Client: The target is a VOC family protein from a Geodermatophilaceae bacterium.

Target sequence: MAGATFDAIGVVATDVAASIAFYRRVGVPFADDVPLEAHVECALGAGMRLMIDSEESVRGFDPAYEPVVGTRVAFAARLGSVAEVDELYAELDADGHGKIPPWDAPWGMRYASVQDPDGQQVDLYAWLPGQPAT

Starting binder sequence: SDSFELLDIKPFEFLGKKYRAIFLEDEDGDILLVIEDEKGNQITAPYNPGEPDISIWRAFQRFVAANQ

Predicted structure:
């Protein structure tokens, strides 16, 4: 049966290089030598891509474009340990990306929230040690 | 009437405010997590101790925002 395939998510960036650098740190595997162009893409696996478009390019295509303040979308990156959540949050917070510092939830997870250079929320999370597998 | 078995209550704090996590088991053995604030507002989320994920965090974020 023919049908649509949902295969990409796009973000608009005021500074494409800064956005690439941010998304690498949260697990999007942009190549080290990715060209800094108005449009870049990176495969996320499972047939999905993250696309970054410069705001200038979007305005060139759609002169009525207005950047959204706030977002109804959030991304998430799972890390392998509490230490990895804490370490990544501290690095990103030092660069001004922190939103909610790491905390332990009583349902067995450690959570934090960061934001990309344009305010797109990305949550970081991991299992607490000693959680039941089943 | 429906009945739930209370499994645990865990008090916690988030951003200086107090909450309770209430773990219940229904008749089918499924676990529900109820999160309650100091005013008695509640949300409920399904909870699988083998597979918790980001969804509970997202529900809690909305709950906090709605009841500030």
């Amino acid at each position: 049966m023919a049908g649509a395939t949902f295969d990409a998510i796009g973000v608009v960036a005021t500074d494409v290089a800064a956005s690439i650098a941010f998304y690498r740190r949260v697990g999007v595997p942009f190549a080290d030598d990715v060209p800094l162009e108005a449009h870049v893409e990176c495969a996320l696996g499972a047939g999905m891509r993250l696309m970054i478009d410069s705001e200038e390019s979007v305005r060139g295509f759609d002169p009525a474009y207005e950047p959204v303040v706030g977002t109804r979308v959030a991304f998430a990156a799972r890390l392998g340990s509490v230490a990895e959540v804490d370490e990544l949050y501290a690095e990103l917070d030092a660069d001004g990306h922190g939103k909610i510092p790491p905390w332990d939830a009583p349902w067995g997870m450690r959570y934090a929230s960061v934001q990309d250079p344009d305010g797109q929320q990305v949550d970081l999370y991991a299992w607490l040690p000693g959680q039941p597998a089943t | 009437s429906d009945s739930f078995e209370l499994l645990d209550i865990k008090p916690f704090e988030f951003l200086g405010k107090k909450y309770r996590a209430i773990f219940l088991e229904d008749e089918d053995g499924d676990i529900l997590l109820v999160i309650e604030d100091e005013k008695g507002n509640q949300i409920t989320a399904p909870y699988n101790p083998g597979e918790p994920d980001i969804s509970i965090w997202r529900a809690f974020q909305r709950f906090v925002a709605a009841n500030q």

Consultant: Every structure and outcome here is a prediction, with no measured affinity behind it.

Client: The first trial makes two replacements in the binder, E51→Y and W57→Y. Loop residue E51 grazes the target's W127, while W57, on the helix, rests against its I100, W103, Y111 and D123.

Consultant: It ranks lower than the start, which remains the incumbent. Y51 finds no lasting partner, Y57 trades target I100 and D123 for W107, and binder F23 loses W107. The smaller ring may fill the site less well.

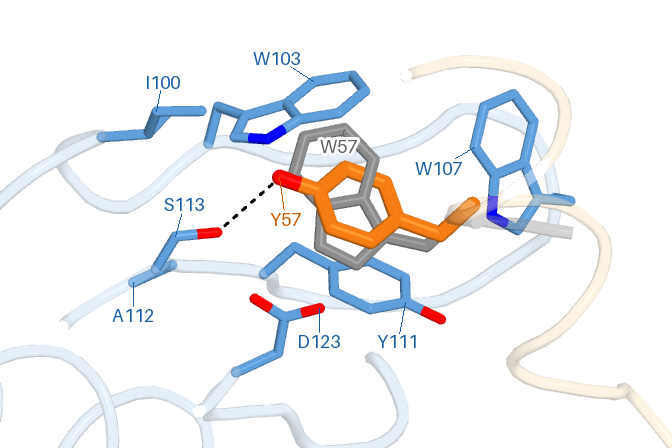
W57→Y near target I100, W103, W107 and Y111, with the old side chain gray, the new one orange and target residues blue. In every panel, a dashed line is a polar contact in that particular model; a bond that most other predictions lack is treated as absent in the text.

Client: What about W57→Y with D2→S, at a loop position with no stable target contact?

Consultant: That also ranks lower. S2 stays uninvolved, and Y57 keeps target W103, Y111 and D123 but misses I100. Leaving that hydrophobic side chain uncovered may be the cost.

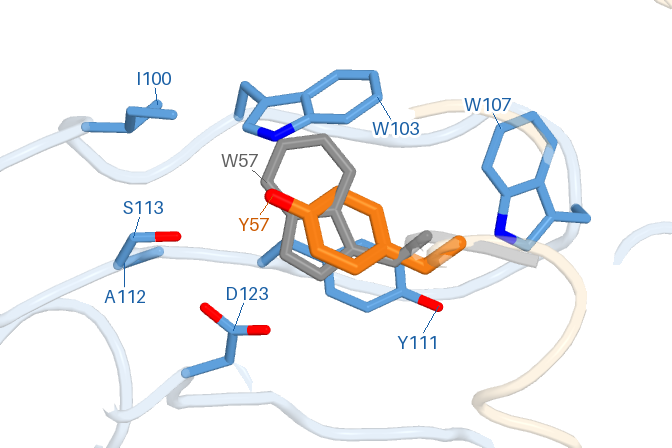
W57→Y beside target I100, W103, Y111 and D123.

Client: And E51→Y alone, changing the glutamate that skims target W127?

Consultant: It ranks far lower, with no reliable bound arrangement. So faint a contact doesn't explain the drop, or why it is milder alongside W57→Y.

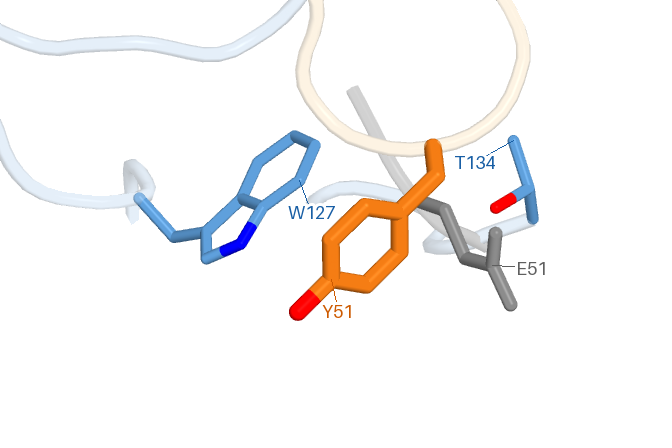
E51→Y near target W127 and T134.

Client: Next, W57→Y comes with Q61→L. Also on the helix, Q61 brushes target S113, Q121 and D123.

Consultant: This pair ranks higher and becomes the incumbent. Y57 meets target W103, Y111 and D123 and hydrogen-bonds to S113, while L61 covers target I100. Binder P52 also gains target R78 and Y125. Leucine plausibly supplies the nonpolar contact that tyrosine gives up, though neither replacement is tested alone.

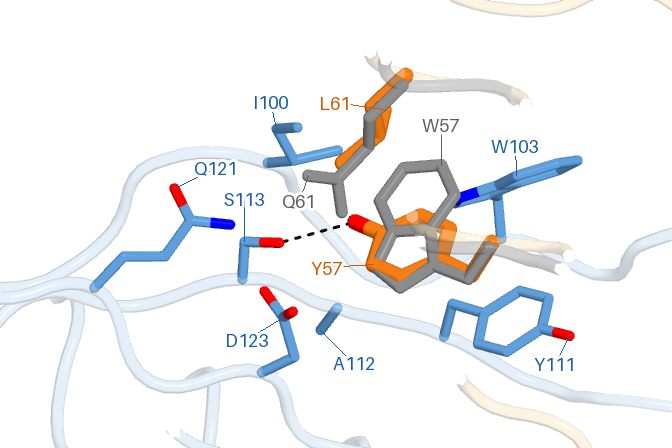
W57→Y and Q61→L among target I100, W103, Y111 and S113.

Client: Now take L33→V, P52→E, I54→G and R58→K. Strand residue L33 touches target W107. In the loop, P52 meets target R78, M109 and Y125, and I54 meets A76, Y111, D123 and Y125. Helix residue R58 forms a salt bridge with target D123 and hydrogen-bonds to the A74 and F75 backbone.

Consultant: The variant ranks far lower and cannot be placed with confidence. Glycine removes a well-packed side chain, and lysine offers fewer hydrogen bonds than arginine, but any of the four could contribute.

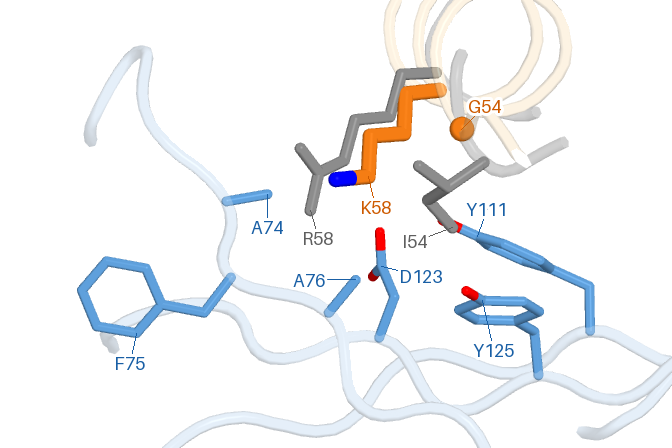
R58→K and I54→G near target A74, A76, Y111 and D123.

Client: How about F23→W, Y47→G, P49→N and F60→P? Strand residue F23, loop residue Y47 and helix residue F60 all contact target W107, with Y47 bonding to its backbone. F60 also meets target W103, and P49 grazes W127.

Consultant: Together they rank far lower, leaving the docking uncertain. Likely causes include lost aromatic packing around target W107 and a proline disrupting the helix.

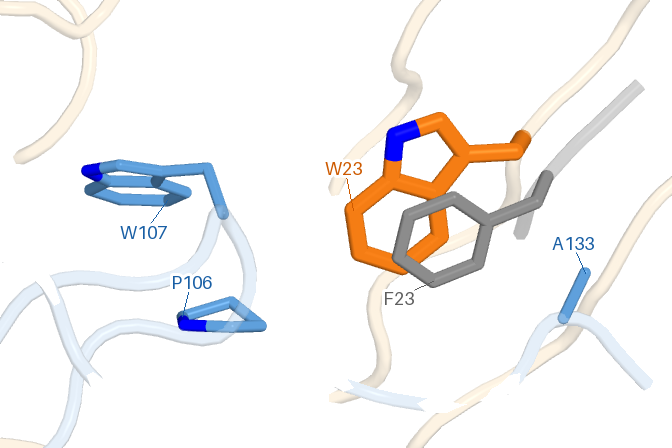
F23→W beside target P106 and W107.

Client: Another trial combines F23→I, P49→K, E51→F and I54→T. F23 lies against target W107, P49 and E51 skim W127, and I54 sits among A76, Y111, D123 and Y125.

Consultant: It ranks far lower, and no dependable complex emerges. A smaller, polar threonine may suit the site of I54 poorly, but its effect can't be separated from the others.

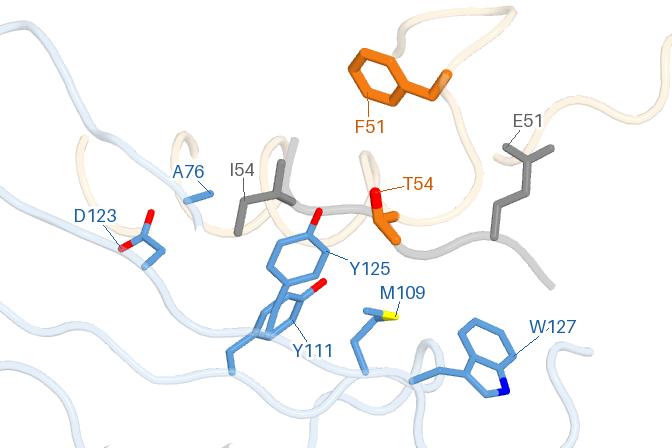
I54→T and E51→F, superimposed on the incumbent's pose, near target Y111, Y125 and W127.

Client: What of L7→V, E51→R, Y57→L and R58→K? Strand residue L7 brushes target T134, and E51 brushes W127. Y57 has its ring contacts and bond to target S113, and R58 its bridge to D123.

Consultant: The set ranks far lower, with no trustworthy placement. Leucine cannot make tyrosine's side-chain hydrogen bond, and lysine may replace arginine imperfectly, though neither is isolated.

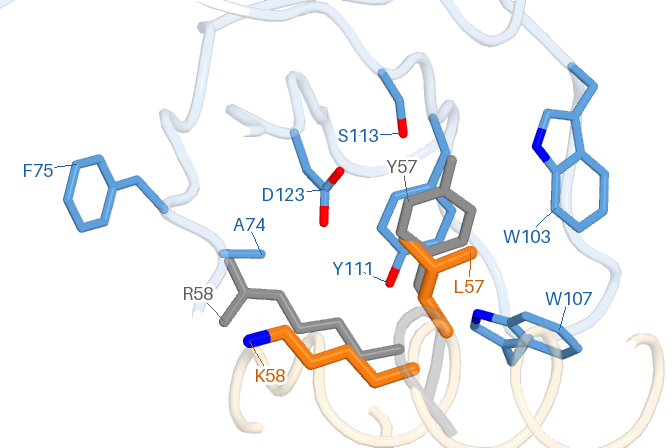
Y57→L and R58→K near target W103, Y111, S113 and D123.

Client: Suppose the only replacement is Y57→T, removing the ring that meets target W103, Y111 and D123 and bonds to S113.

Consultant: That ranks higher and is carried forward. T57 contacts target W103, W107 and Y111 and hydrogen-bonds to W107. Binder I54 gains target M109, although F23 loses W107, Y47 loses its backbone bond and P52 loses R78. The short hydroxyl side chain seems to compensate by finding a different partner.

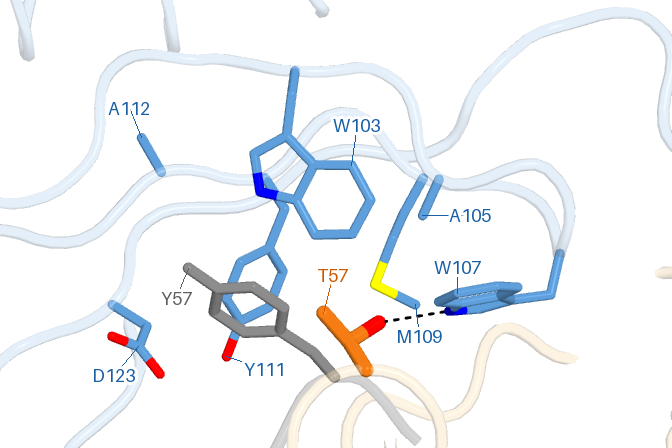
Y57→T among target W103, W107, M109 and Y111.

Client: Then come F12→Y and T57→W. Strand residue F12 lies across target W103, P106 and W107, and T57 has that bond to W107.

Consultant: This one ranks far lower, without a credible docked structure. Tryptophan is accommodated in the starting design, so the added hydroxyl at position 12 is a suspect, but tryptophan may also fit differently beside binder L61.

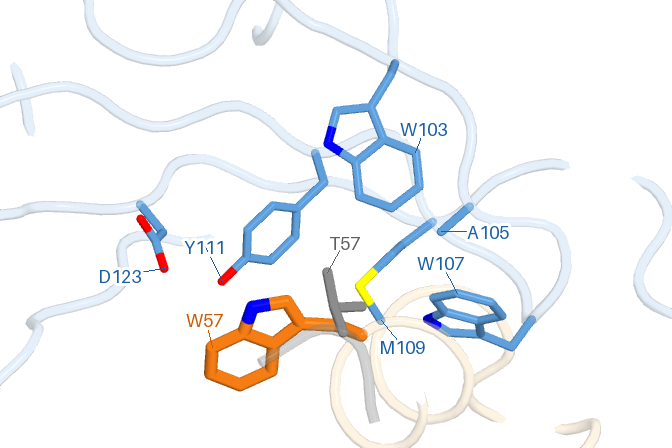
T57→W, overlaid on the incumbent's pose, near target W103, W107 and Y111.

Client: Next are A45→V, T57→Y, A59→S and F60→L. Neither A45, on a strand, nor A59, on the helix, holds a target contact. T57 and F60 both touch target W103 and W107, and T57 also meets Y111.

Consultant: The combination ranks higher and takes over as incumbent. Y57 regains target S113 and D123, L60 keeps only W103, and V45 and S59 make no lasting contact. Binder K10 gains a bond to the target's P106 backbone, F23 and P52 recover W107 and R78, and I54 loses M109. Since the earlier Y57 design ranks below the threonine version, the other three replacements probably matter, perhaps by adjusting how the binder sits.

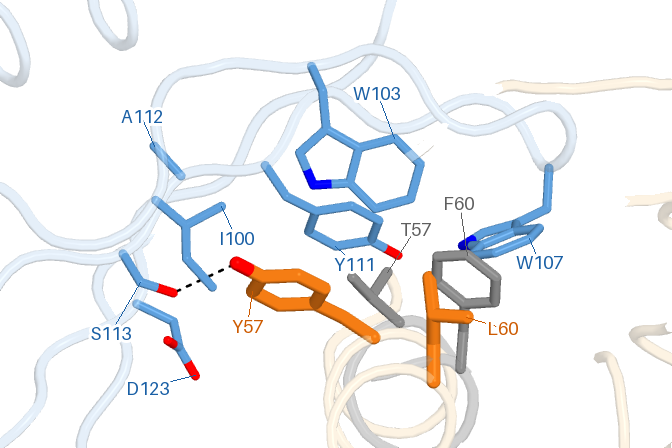
T57→Y and F60→L near target W103, W107, Y111 and S113.

Client: How do E13→N and E51→P fare? Strand residue E13 only brushes target W103, as E51 does W127.

Consultant: They rank lower. Both light contacts persist, and binder L15 and P52 gain target I100 and Y125, but binder D53 loses a hydrogen bond to target Y111. Proline may reshape the loop unfavorably.

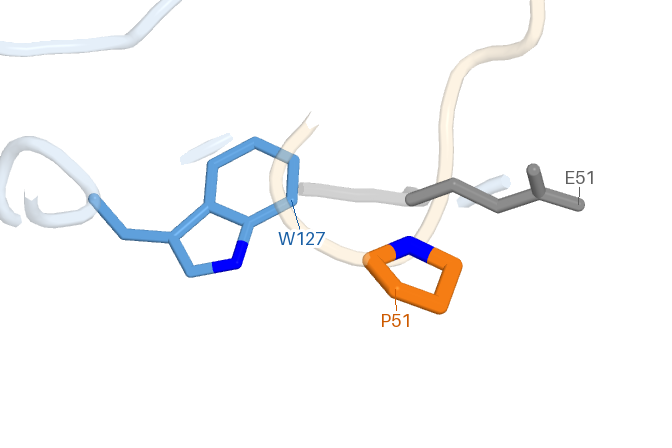
E51→P beside target W127.

Client: And R58→Y? The arginine rests on target A74 and pairs with D123.

Consultant: The design ranks lower. Y58 keeps A74 and hydrogen-bonds to D123, but a neutral ring cannot form the salt bridge, which probably matters. Binder K10 and D53 also lose bonds to target P106 and Y111, and I54 loses D123.

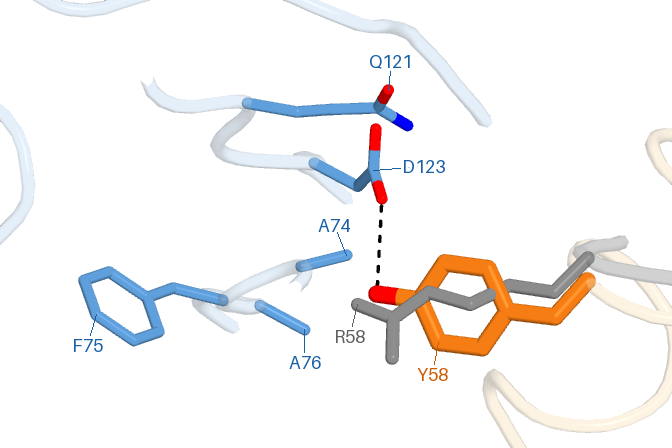
R58→Y near target A74, F75 and D123.

Client: What happens with L60→G, where the leucine leans on target W103?

Consultant: It ranks far lower, and its position on the target is unresolved. Glycine removes the nonpolar side chain and tends to loosen helices, so both packing and fold may suffer.

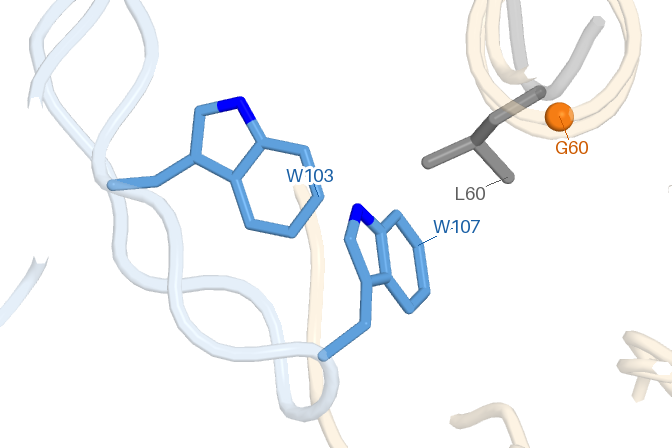
L60→G, mapped onto the incumbent's pose, beside target W103 and W107.

Client: G50→L changes a loop glycine that lightly touches target W127 and P132.

Consultant: It ranks about level, so the incumbent stays. Leucine only skims the same residues, and binder I54 loses target D123. The added bulk apparently finds nothing to fill.

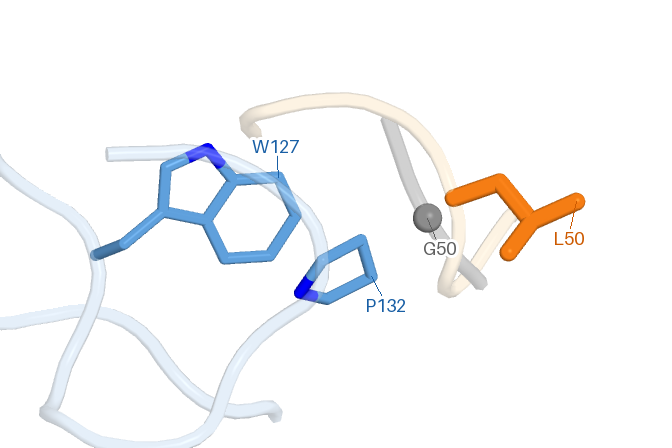
G50→L near target W127 and P132.

Client: On the strands, consider A21→E and L33→I. A21 sits against target P106, and L33 against W107.

Consultant: The pair ranks far lower, with no convincing bound model. A charge pressed against proline's nonpolar ring could be costly, although isoleucine's different branching may contribute.

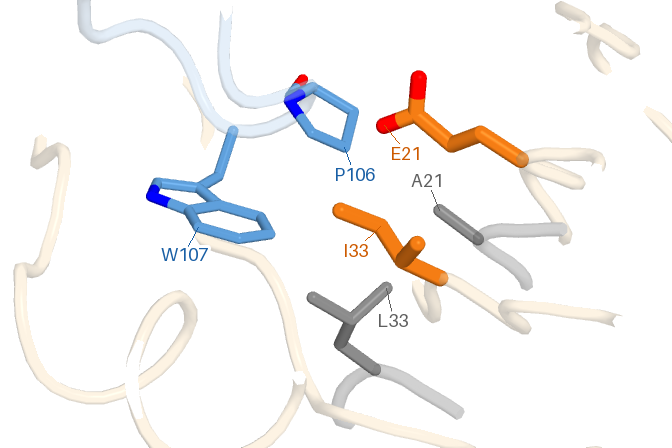
A21→E and L33→I beside target P106 and W107.

Client: What about I54→W with Y57→M? I54 nestles among target A76, Y111, D123 and Y125, while Y57 meets W103, Y111 and D123 and bonds to S113.

Consultant: That ranks far lower, with no reliable contacts to read. Tryptophan may be too large for the site, and methionine lacks the hydroxyl.

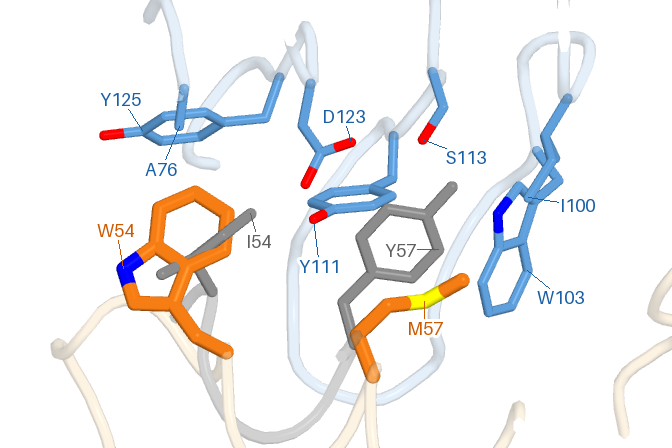
Y57→M and I54→W among target A76, Y111, S113 and Y125.

Client: Those positions change again in I54→P, I56→L, Y57→P and L60→F. On the helix, I56 touches target W107 and L60 touches W103.

Consultant: This variant also ranks far lower and has no well-defined docking. Earlier incumbents carry F60, so I suspect the prolines more, since they could distort the start of the helix.

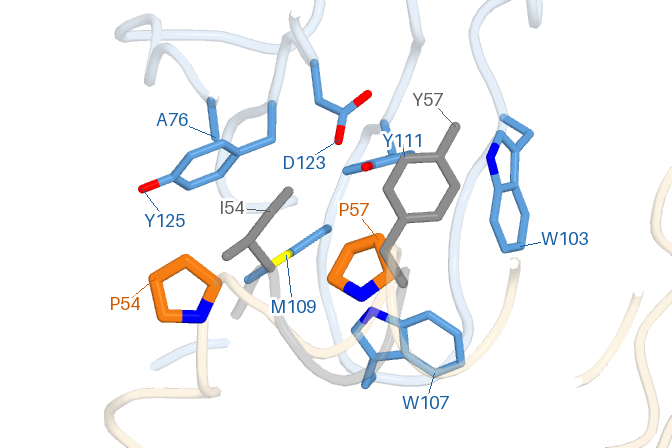
Y57→P and I54→P near target W103, Y111, D123 and Y125.

Client: And I56→M with R58→Y, changing that contact with target W107 and the salt bridge to D123?

Consultant: The result ranks lower. M56 keeps target W107, and Y58 touches A74 and hydrogen-bonds to D123. As with R58→Y alone, binder D53 loses a bond to target Y111 and I54 loses D123, suggesting that the missing arginine is again the problem.

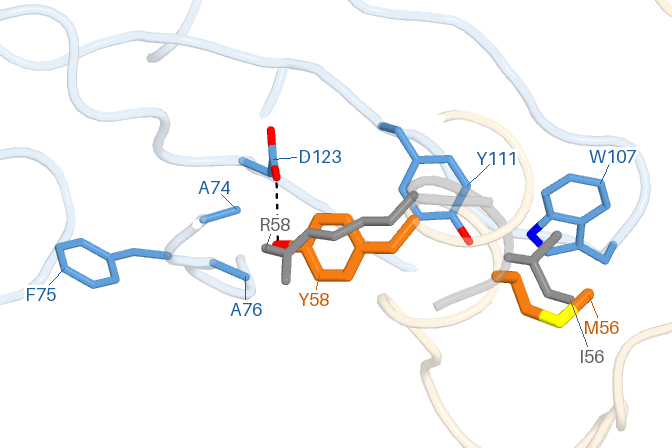
R58→Y and I56→M near target A74, W107 and D123.

Client: Which design is best overall?

Consultant: The incumbent carrying A45→V, W57→Y, A59→S, F60→L and Q61→L. It ranks far higher than the start, and its interface is predicted with confidence.

Final sequence: SDSFELLDIKPFEFLGKKYRAIFLEDEDGDILLVIEDEKGNQITVPYNPGEPDISIYRSLLRFVAANQ

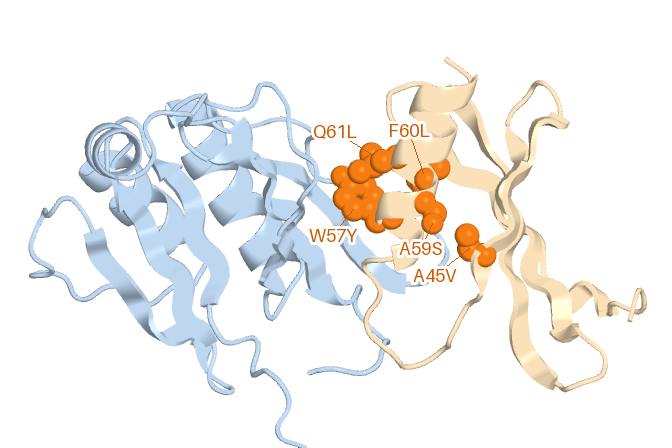
The whole final complex, with the target pale blue, the binder pale orange and side chains that differ from the start as orange spheres.

Client: So what does this target want from a binder?

Consultant: The predictions favor nonpolar cover over the target's I100, W103, P106 and W107. The binder supplies it through aromatic F12, F14, F23 and Y47, small A21, and aliphatic L33, I35, I56 and L60, with K10 bonding to the P106 backbone. Nearby, they favor a medium hydrophobic side chain at binder position 54, hydrogen bonds from D53 to target Y111, and arginine at 58 to pair with target D123. Position 57 does well with hydroxyl-bearing tyrosine or threonine when leucine occupies 61.

They disfavor tyrosine at 58, glycine at 60 and replacing E51, despite its faint contact. Prolines in the helix, a charge at 21 and drastic size changes at 54 also look worth avoiding, though that evidence comes only from combined replacements.